# Recognizing a Lon N-terminal domain from Vibrio with a minibinder

A protein surface that mixes hydrocarbon with charge poses a double problem: a partner must cover the nonpolar patches without stranding the charged groups beside them. The site on this Lon N-terminal domain-containing protein from Vibrio was such a surface, with leucine, isoleucine and proline lying among acidic and basic side chains.

The target sequence: MQESTSKNTQQAMVSNNLVPASTQQVHHNLAVFPLPIFLLPGGRQRLRIFEQKYLSMIAKAAEGKGFVIARSNKQQDFQTSTWGIKVAIVDFDMGEDNILEVDVEGVELVTLSNFSYQEDGLLIGSAMATEHWSKPDNSEPAQRLSGFLEKLFQEHQLIQSLYSHTKFDDPAWVCSRLIEILPISLDRKETFLSPNSFPSLVALLNEVVTGSTTKDEIS

The starting binder, 68 residues long: MREIDYEEVFRALREAIEEGSFEKFRRVVEEKAEKYGIDPRILLMLYTKLFMEPGDERFLDFTEKFLS

Co-folded model of the target and the binder:
């Protein structure tokens, strides 16, 4: 009754069933949506969509293709950054002002290349998946951040309702959710895309949370 | 327990943003944060997550000014 079948199947299938790197690493002709937001894998964002090119993008993305959110950057060719977050649509709703509201979830960080414009003005590009933090350890300071985030979600059910599942025991998930909403510049947030940046992020978040939470008992 | 009326708050912020009035933006943030007993920084974080539109760069500028 040795698990030889499941063990052999597990190891052999994983190795032999890996999709060719070029197919899984590059997605061509993805829509690119420049926005001044910071979103990481597992994060959710509500977007309000009213321009026709983006309404058409959403209709196509709903068929499972997704799109990329990238930072606006007026100093770059095509006025967008060369990194982004590939997202999937997870919900739709119509707001009170009859504007489409779309909830998206970050799937993977990507680098962007081969930009061009469609006739309707929609930016498209090629997206290649990138790695993020190499070693997101669950240190004692990271565990404190988990408690803070969980309390924040409990106190503000509207934000919690964006998430069908939460991962409060996963330090990368917790710190990602916190950096997404931290009121610092996008330039500073981008420093935390580096694979080695996780300890520095934990330190920053603890400094901000500890220094700014002395008044939060009221809510 | 009654929740914060976030849409009313966020529309008031959007009106100040569209007018280009930092003073109106500041008053809305301070008054609504006090009314609901919420940290103004958390109120601004929630706007970012729930009510952002393309082109909301003025919101970022006003937020940086408010926090400075």

All structures and binding outcomes described here were computed, and none was measured in a laboratory. Each design was made from the running best, initially the starting binder, and compared with it.

## Helix 1, helix 4 and the start of helix 3

For E7K, the prediction was binding just like that of the running best. In the binder's first helix, Glu7 had sat near two like charges, the target's Glu96 and Glu101. Lysine removed that apparent repulsion but only grazed Glu96, perhaps because a flexible, solvated charge had little to gain there. The change was not kept.

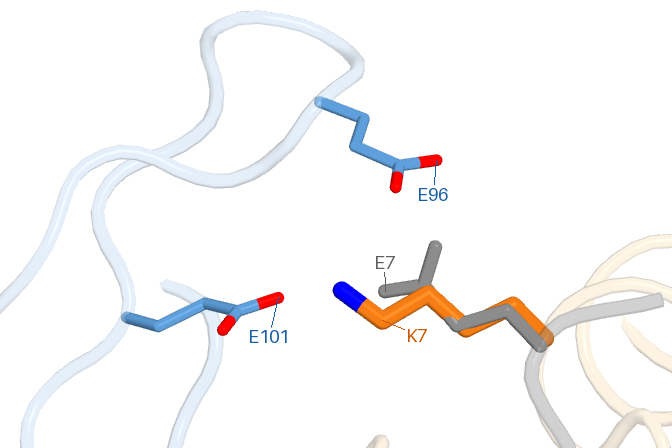
The E7K change near target Glu96 and Glu101, with the old side chain in gray, the new one in orange and the target's residues in blue. These views use one predicted model apiece and draw its polar contacts as dashes; the text counts only contacts that most of the models share.

The binder with E64D was expected to bind as avidly as the running best. Glutamate and the shorter aspartate, in helix 4, both made only glancing contact with target Ser185, so there seemed little to disturb. Glu64 stayed.

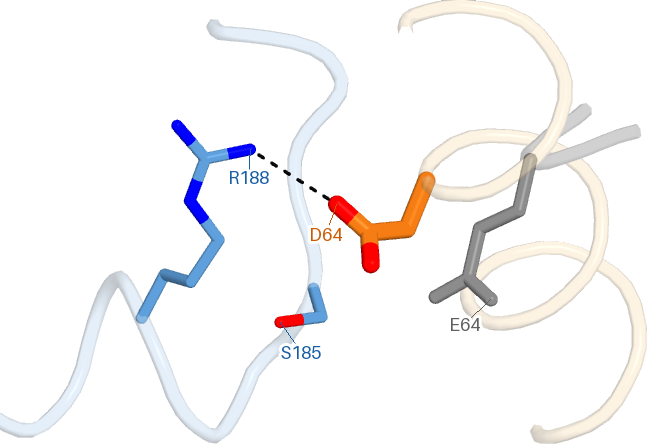
The E64D change beside target Ser185 and Arg188.

Between the running best and the R41V variant, neither was predicted to be the better binder. Arg41 in the binder's third helix had merely brushed target Ser212, whereas valine rested against target Pro183. This small nonpolar contact brought no evident benefit, and arginine was retained.

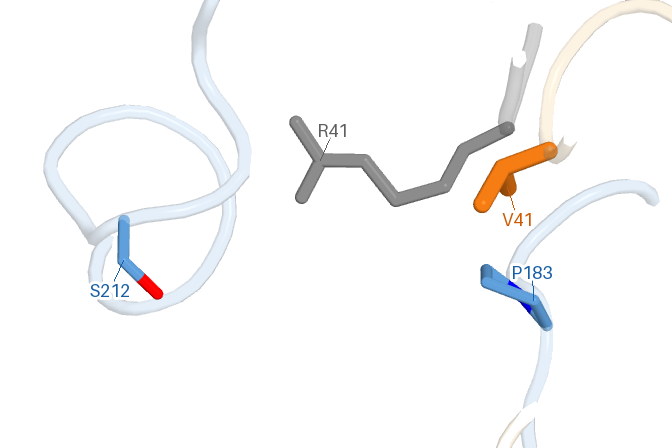
The R41V change with target Pro183 and Ser212.

## Helix 3 and the loop that follows it

In predicted binding, the M45F+P54A variant was severely impaired. The binder's Met45, in helix 3, had lain against target Ile181, and its loop residue Pro54 against target Phe33. The variant could not be placed reliably on the target. A rigid aromatic ring may have fitted poorly where methionine could bend, or alanine may have loosened the loop, but the two effects could not be separated. Both changes were discarded.

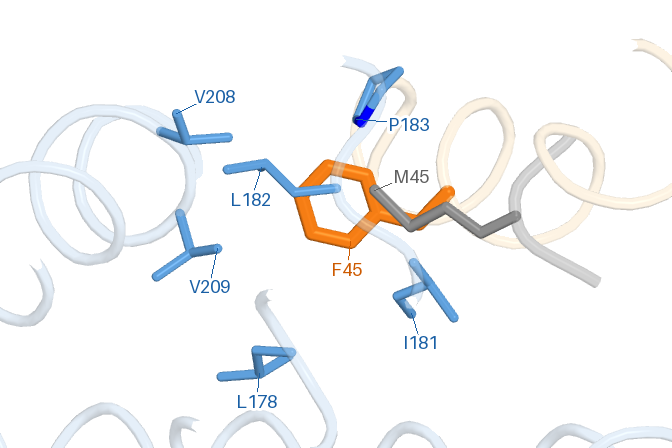
The M45F change among target residues including Ile181, Leu182 and Pro183.

L46I+F51R rendered the binder neither more nor less potent in predicted binding. In helix 3, Leu46 had touched target Ile159, and isoleucine reached target His156 as well. The binder's Phe51 had leaned on target Arg48, while the new arginine scarcely met the target's Arg46 and Arg48, as might be expected of like charges. A close approach between binder Arg14 and target Arg48 also disappeared. Gains and losses may have cancelled, and the pair was not adopted.

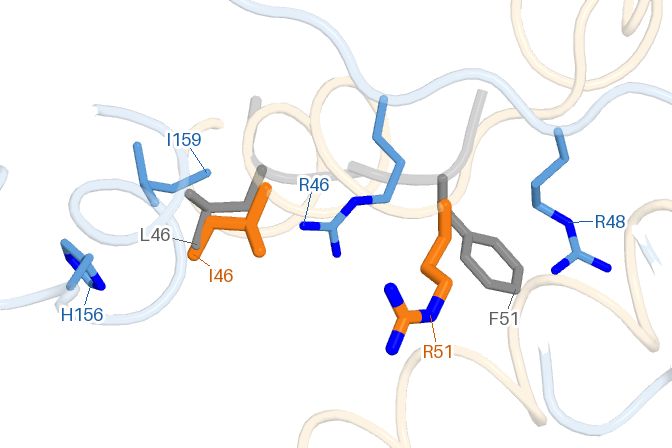
The L46I+F51R changes with target Arg46, Arg48, His156 and Ile159.

The M52K+P54K variant was predicted to bind worse, and was dropped. In the binder's loop, Met52 had covered target Pro36 and Ile37, and Pro54 had met target Phe33. With two lysines, no dependable binding geometry emerged. Charged side chains were plausibly a poor match for these nonpolar partners, though neither change was tested alone.

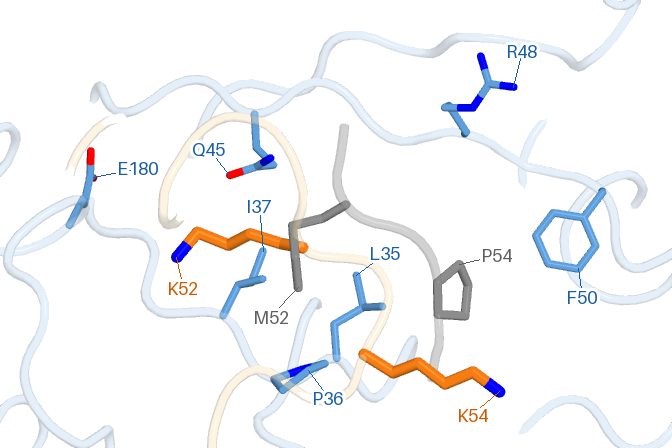
The M52K+P54K changes near target residues including Leu35, Pro36 and Ile37.

For K49N+E53P, the prediction was looser binding than that of the running best. The binder's Lys49, in helix 3, had formed a salt bridge with target Glu180, lain along target Ile159, Leu162 and Ile181, and made hydrogen bonds to the target strand from Arg44 to Arg46, partly through its own backbone. Binder Glu53 had paired with target Arg48 and touched target Phe50. Asparagine lacks lysine's reach and charge, and proline cannot form a salt bridge, so either could have contributed. The complex was too uncertain to show new contacts, and the pair was rejected.

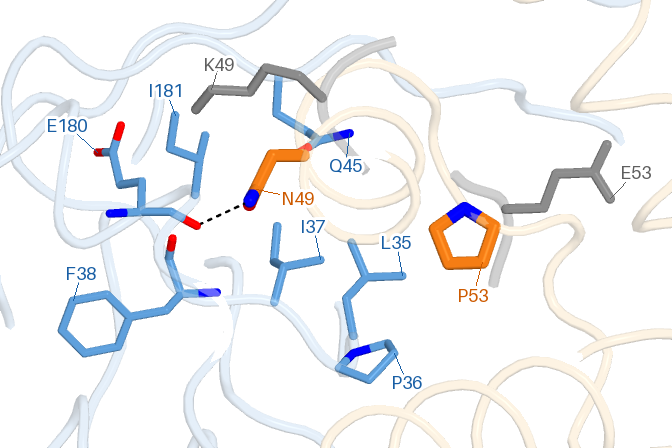
The K49N+E53P changes near target residues including Gln45, Glu180 and Ile181.

## Helix 1, helix 3 and the C terminus

The binder with E7Y was expected to bind far more avidly than the running best. Where glutamate had faced like charges, tyrosine settled against the target's Glu96 and Asp97 and formed a hydrogen bond to Asp97. Elsewhere, binder Glu57 reached target Pro36, and binder Arg14 no longer lay close to target Arg48. Since lysine had also removed the negative charge without benefit, the gain probably came from tyrosine's broad ring and hydrogen-bonding ability. This design became the running best.

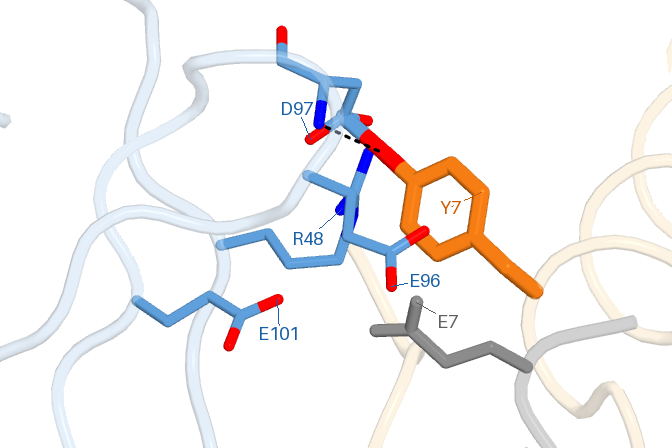
The E7Y change with target Arg48, Glu96, Asp97 and Glu101.

Between the running best and the L50D variant, the better predicted binder was the running best, by a wide margin. Leu50 in helix 3 had nestled among target Arg46, Leu158 and Leu162, and aspartate kept only Leu158. The backbone hydrogen bond between binder Lys49 and target Arg46 was also lost, and new contacts from the binder's Tyr6, Phe10 and Met45 did not compensate. Placing a carboxylate against leucines probably cost both hydration and nonpolar contact. Leucine stayed.

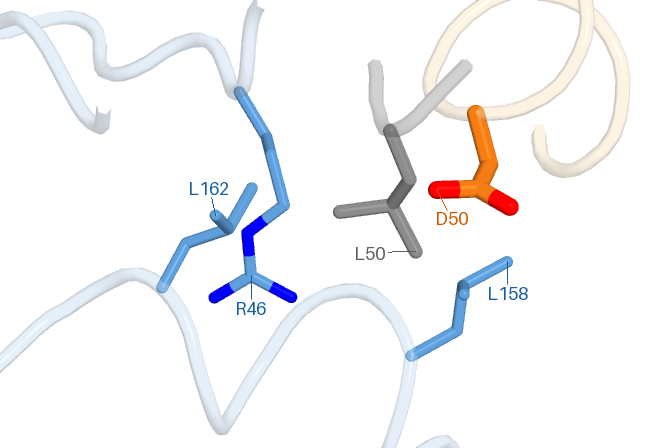
The L50D change with target Arg46, Leu158 and Leu162.

In predicted binding, the M45E+S68N variant was greatly improved. Met45 had touched target Ile159 and Ile181; glutamate kept the Ile181 contact and added a salt bridge to target Lys189. At the binder's C terminus, Ser68 had lacked a steady partner, whereas asparagine lay against target Leu186 and hydrogen-bonded to its backbone.

The binder also shifted on the target. Its Tyr7 and Arg41 gained hydrogen bonds to the backbones of target Glu96 and Pro183, respectively, while its Ile38 and Ile42 left target His156 and its Met52 left target Ile37. Either change, or the shift that accompanied them, could have supplied the gain. Both were carried forward in the new running best.

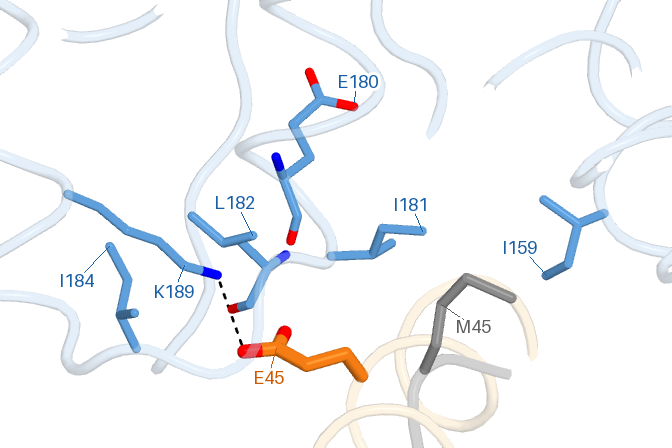
The M45E change among target residues including Ile159, Ile181 and Lys189.

## The face of helix 3 and the N terminus

L46I, now on its own, rendered the binder less potent in predicted binding. Leucine and isoleucine touched the same target residues, His156, Ile159 and Ile181, so the local contacts did not explain the loss. Two distant hydrogen bonds vanished, from binder Tyr7 to the target Glu96 backbone and from binder Glu64 to target Ser72. Branching nearer the backbone may have nudged the helix, an effect that the earlier pose or the accompanying F51R could have masked. Leu46 was retained.

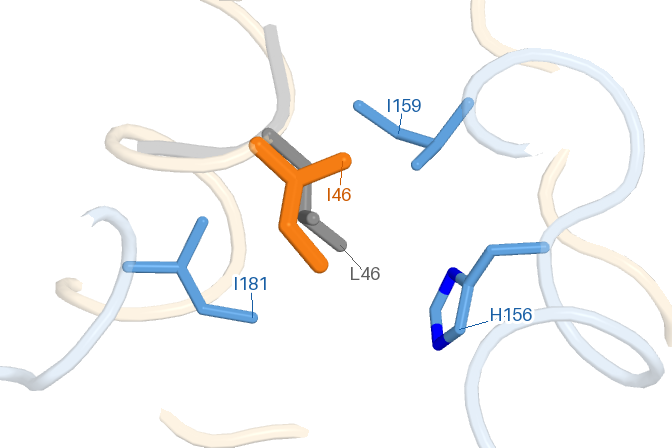
The L46I change with target His156, Ile159 and Ile181.

The K49D+L50W variant was predicted to bind far worse, and was dropped. Binder Lys49 had still joined the target's strand to its Glu180, and binder Leu50 had fitted against target Leu158, Ile159 and Leu162. No credible placement was found for the variant. Aspartate would turn the attraction to Glu180 into repulsion, and tryptophan might overfill the leucine's space, but the share of each remained unknown.

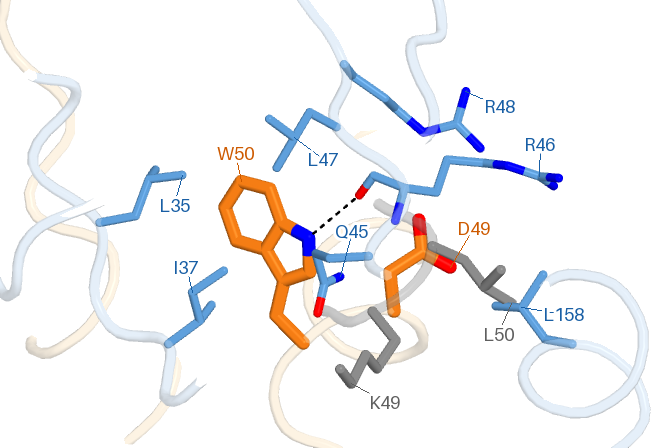
The K49D+L50W changes near target residues including Gln45, Arg46, Arg48 and Leu158.

For M1Q+E3A, the prediction was much looser binding than that of the running best. At the binder's N terminus, Met1 and Glu3 had only skimmed target Glu155 and Gln157, respectively, and their replacements had no lasting partners. Such faint contacts hardly accounted for so large a loss. However, binder Tyr7 left target Glu96, binder Arg41 lost its hydrogen bond to target Pro183, and binder Tyr6 engaged target His156, suggesting that helix 1 had been reseated. Neither change was kept.

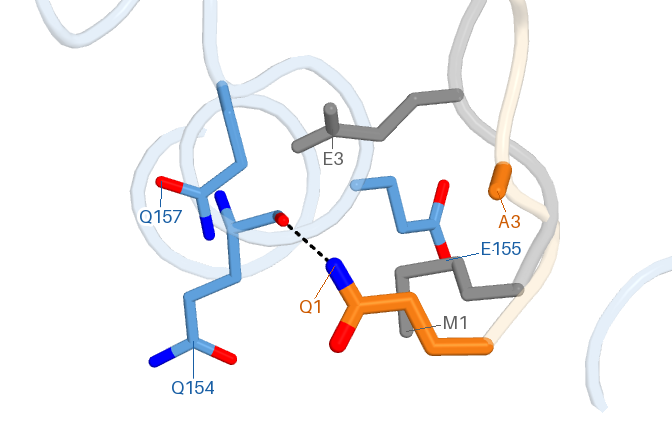
The M1Q+E3A changes near target Gln154, Glu155 and Gln157.

The binder with I42V was expected to bind as avidly as the running best. Both side chains, in helix 3, rested on target Pro183, so isoleucine's extra carbon appeared dispensable. With nothing gained, Ile42 stayed.

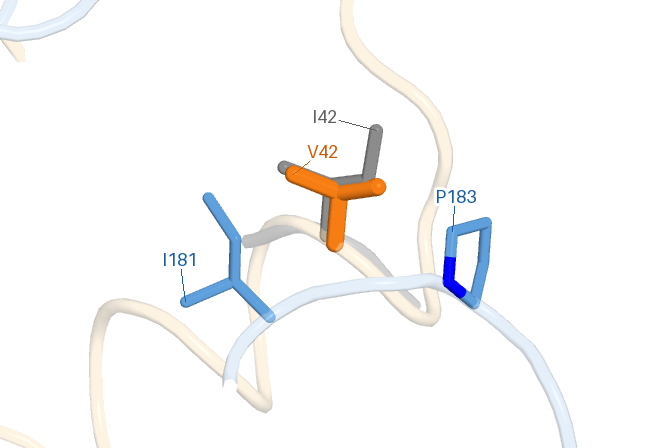
The I42V change with target Ile181 and Pro183.

Between the running best and the L50D variant, now made in the shifted pose, the better predicted binder was the running best. Aspartate this time formed salt bridges with target Arg46 and Arg48, and its backbone hydrogen-bonded to Arg48. Yet of leucine's partners on the target it kept only Leu158, giving up Ile159 and Leu162. Binder Glu53 also lost its salt bridge to target Arg48, and binder Tyr7 left target Glu96. The new ion pairs apparently displaced an existing one and did not repay the lost nonpolar contact, so the change was rejected.

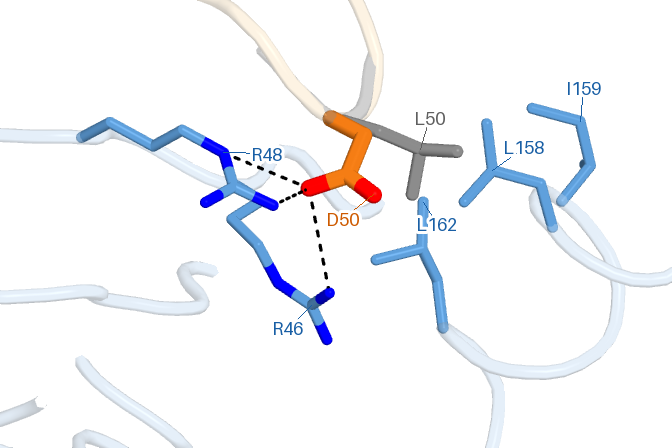
The L50D change with target Arg46, Arg48, Leu158, Ile159 and Leu162.

## The assembled interface

The best design overall carried E7Y+M45E+S68N. It was predicted to bind far better than the starting binder, and its interface was modelled with confidence.

Its sequence: MREIDYYEVFRALREAIEEGSFEKFRRVVEEKAEKYGIDPRILLELYTKLFMEPGDERFLDFTEKFLN

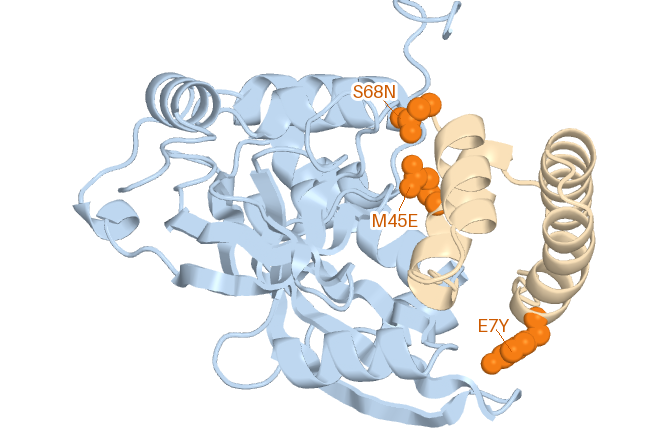
The final complex, with the target in pale blue, the binder in pale orange and the side chains that differ from the start as orange spheres.

The predictions favored an interface built on the binder's third helix, with leucines at positions 46 and 50 covering the target's nonpolar surface around Ile159. Between them, Lys49 paired with target Glu180 and hydrogen-bonded to the target's strand. In the following loop, Met52 and Pro54 met nonpolar target residues such as Leu35 and Leu47, while Glu53 paired with target Arg48. The evidence for positions 49 and 52 to 54 came only from paired changes.

Around this center, the predictions favored tyrosine at binder position 7, against the target's acidic loop at Glu96. They also favored Glu45 and Asn68 together, reaching target Lys189 and the backbone of target Leu186. Binder position 42 accepted valine as well as isoleucine.

They argued against aspartate at binder position 50, even when it found salt bridges, and against isoleucine at position 46 in the final pose. Paired changes that removed Lys49, replaced Pro54 or altered the N terminus also fared poorly. On this target, the modelled interface preferred nonpolar side chains on the nonpolar patches, with charged and hydrogen-bonding groups reaching partners at their edges.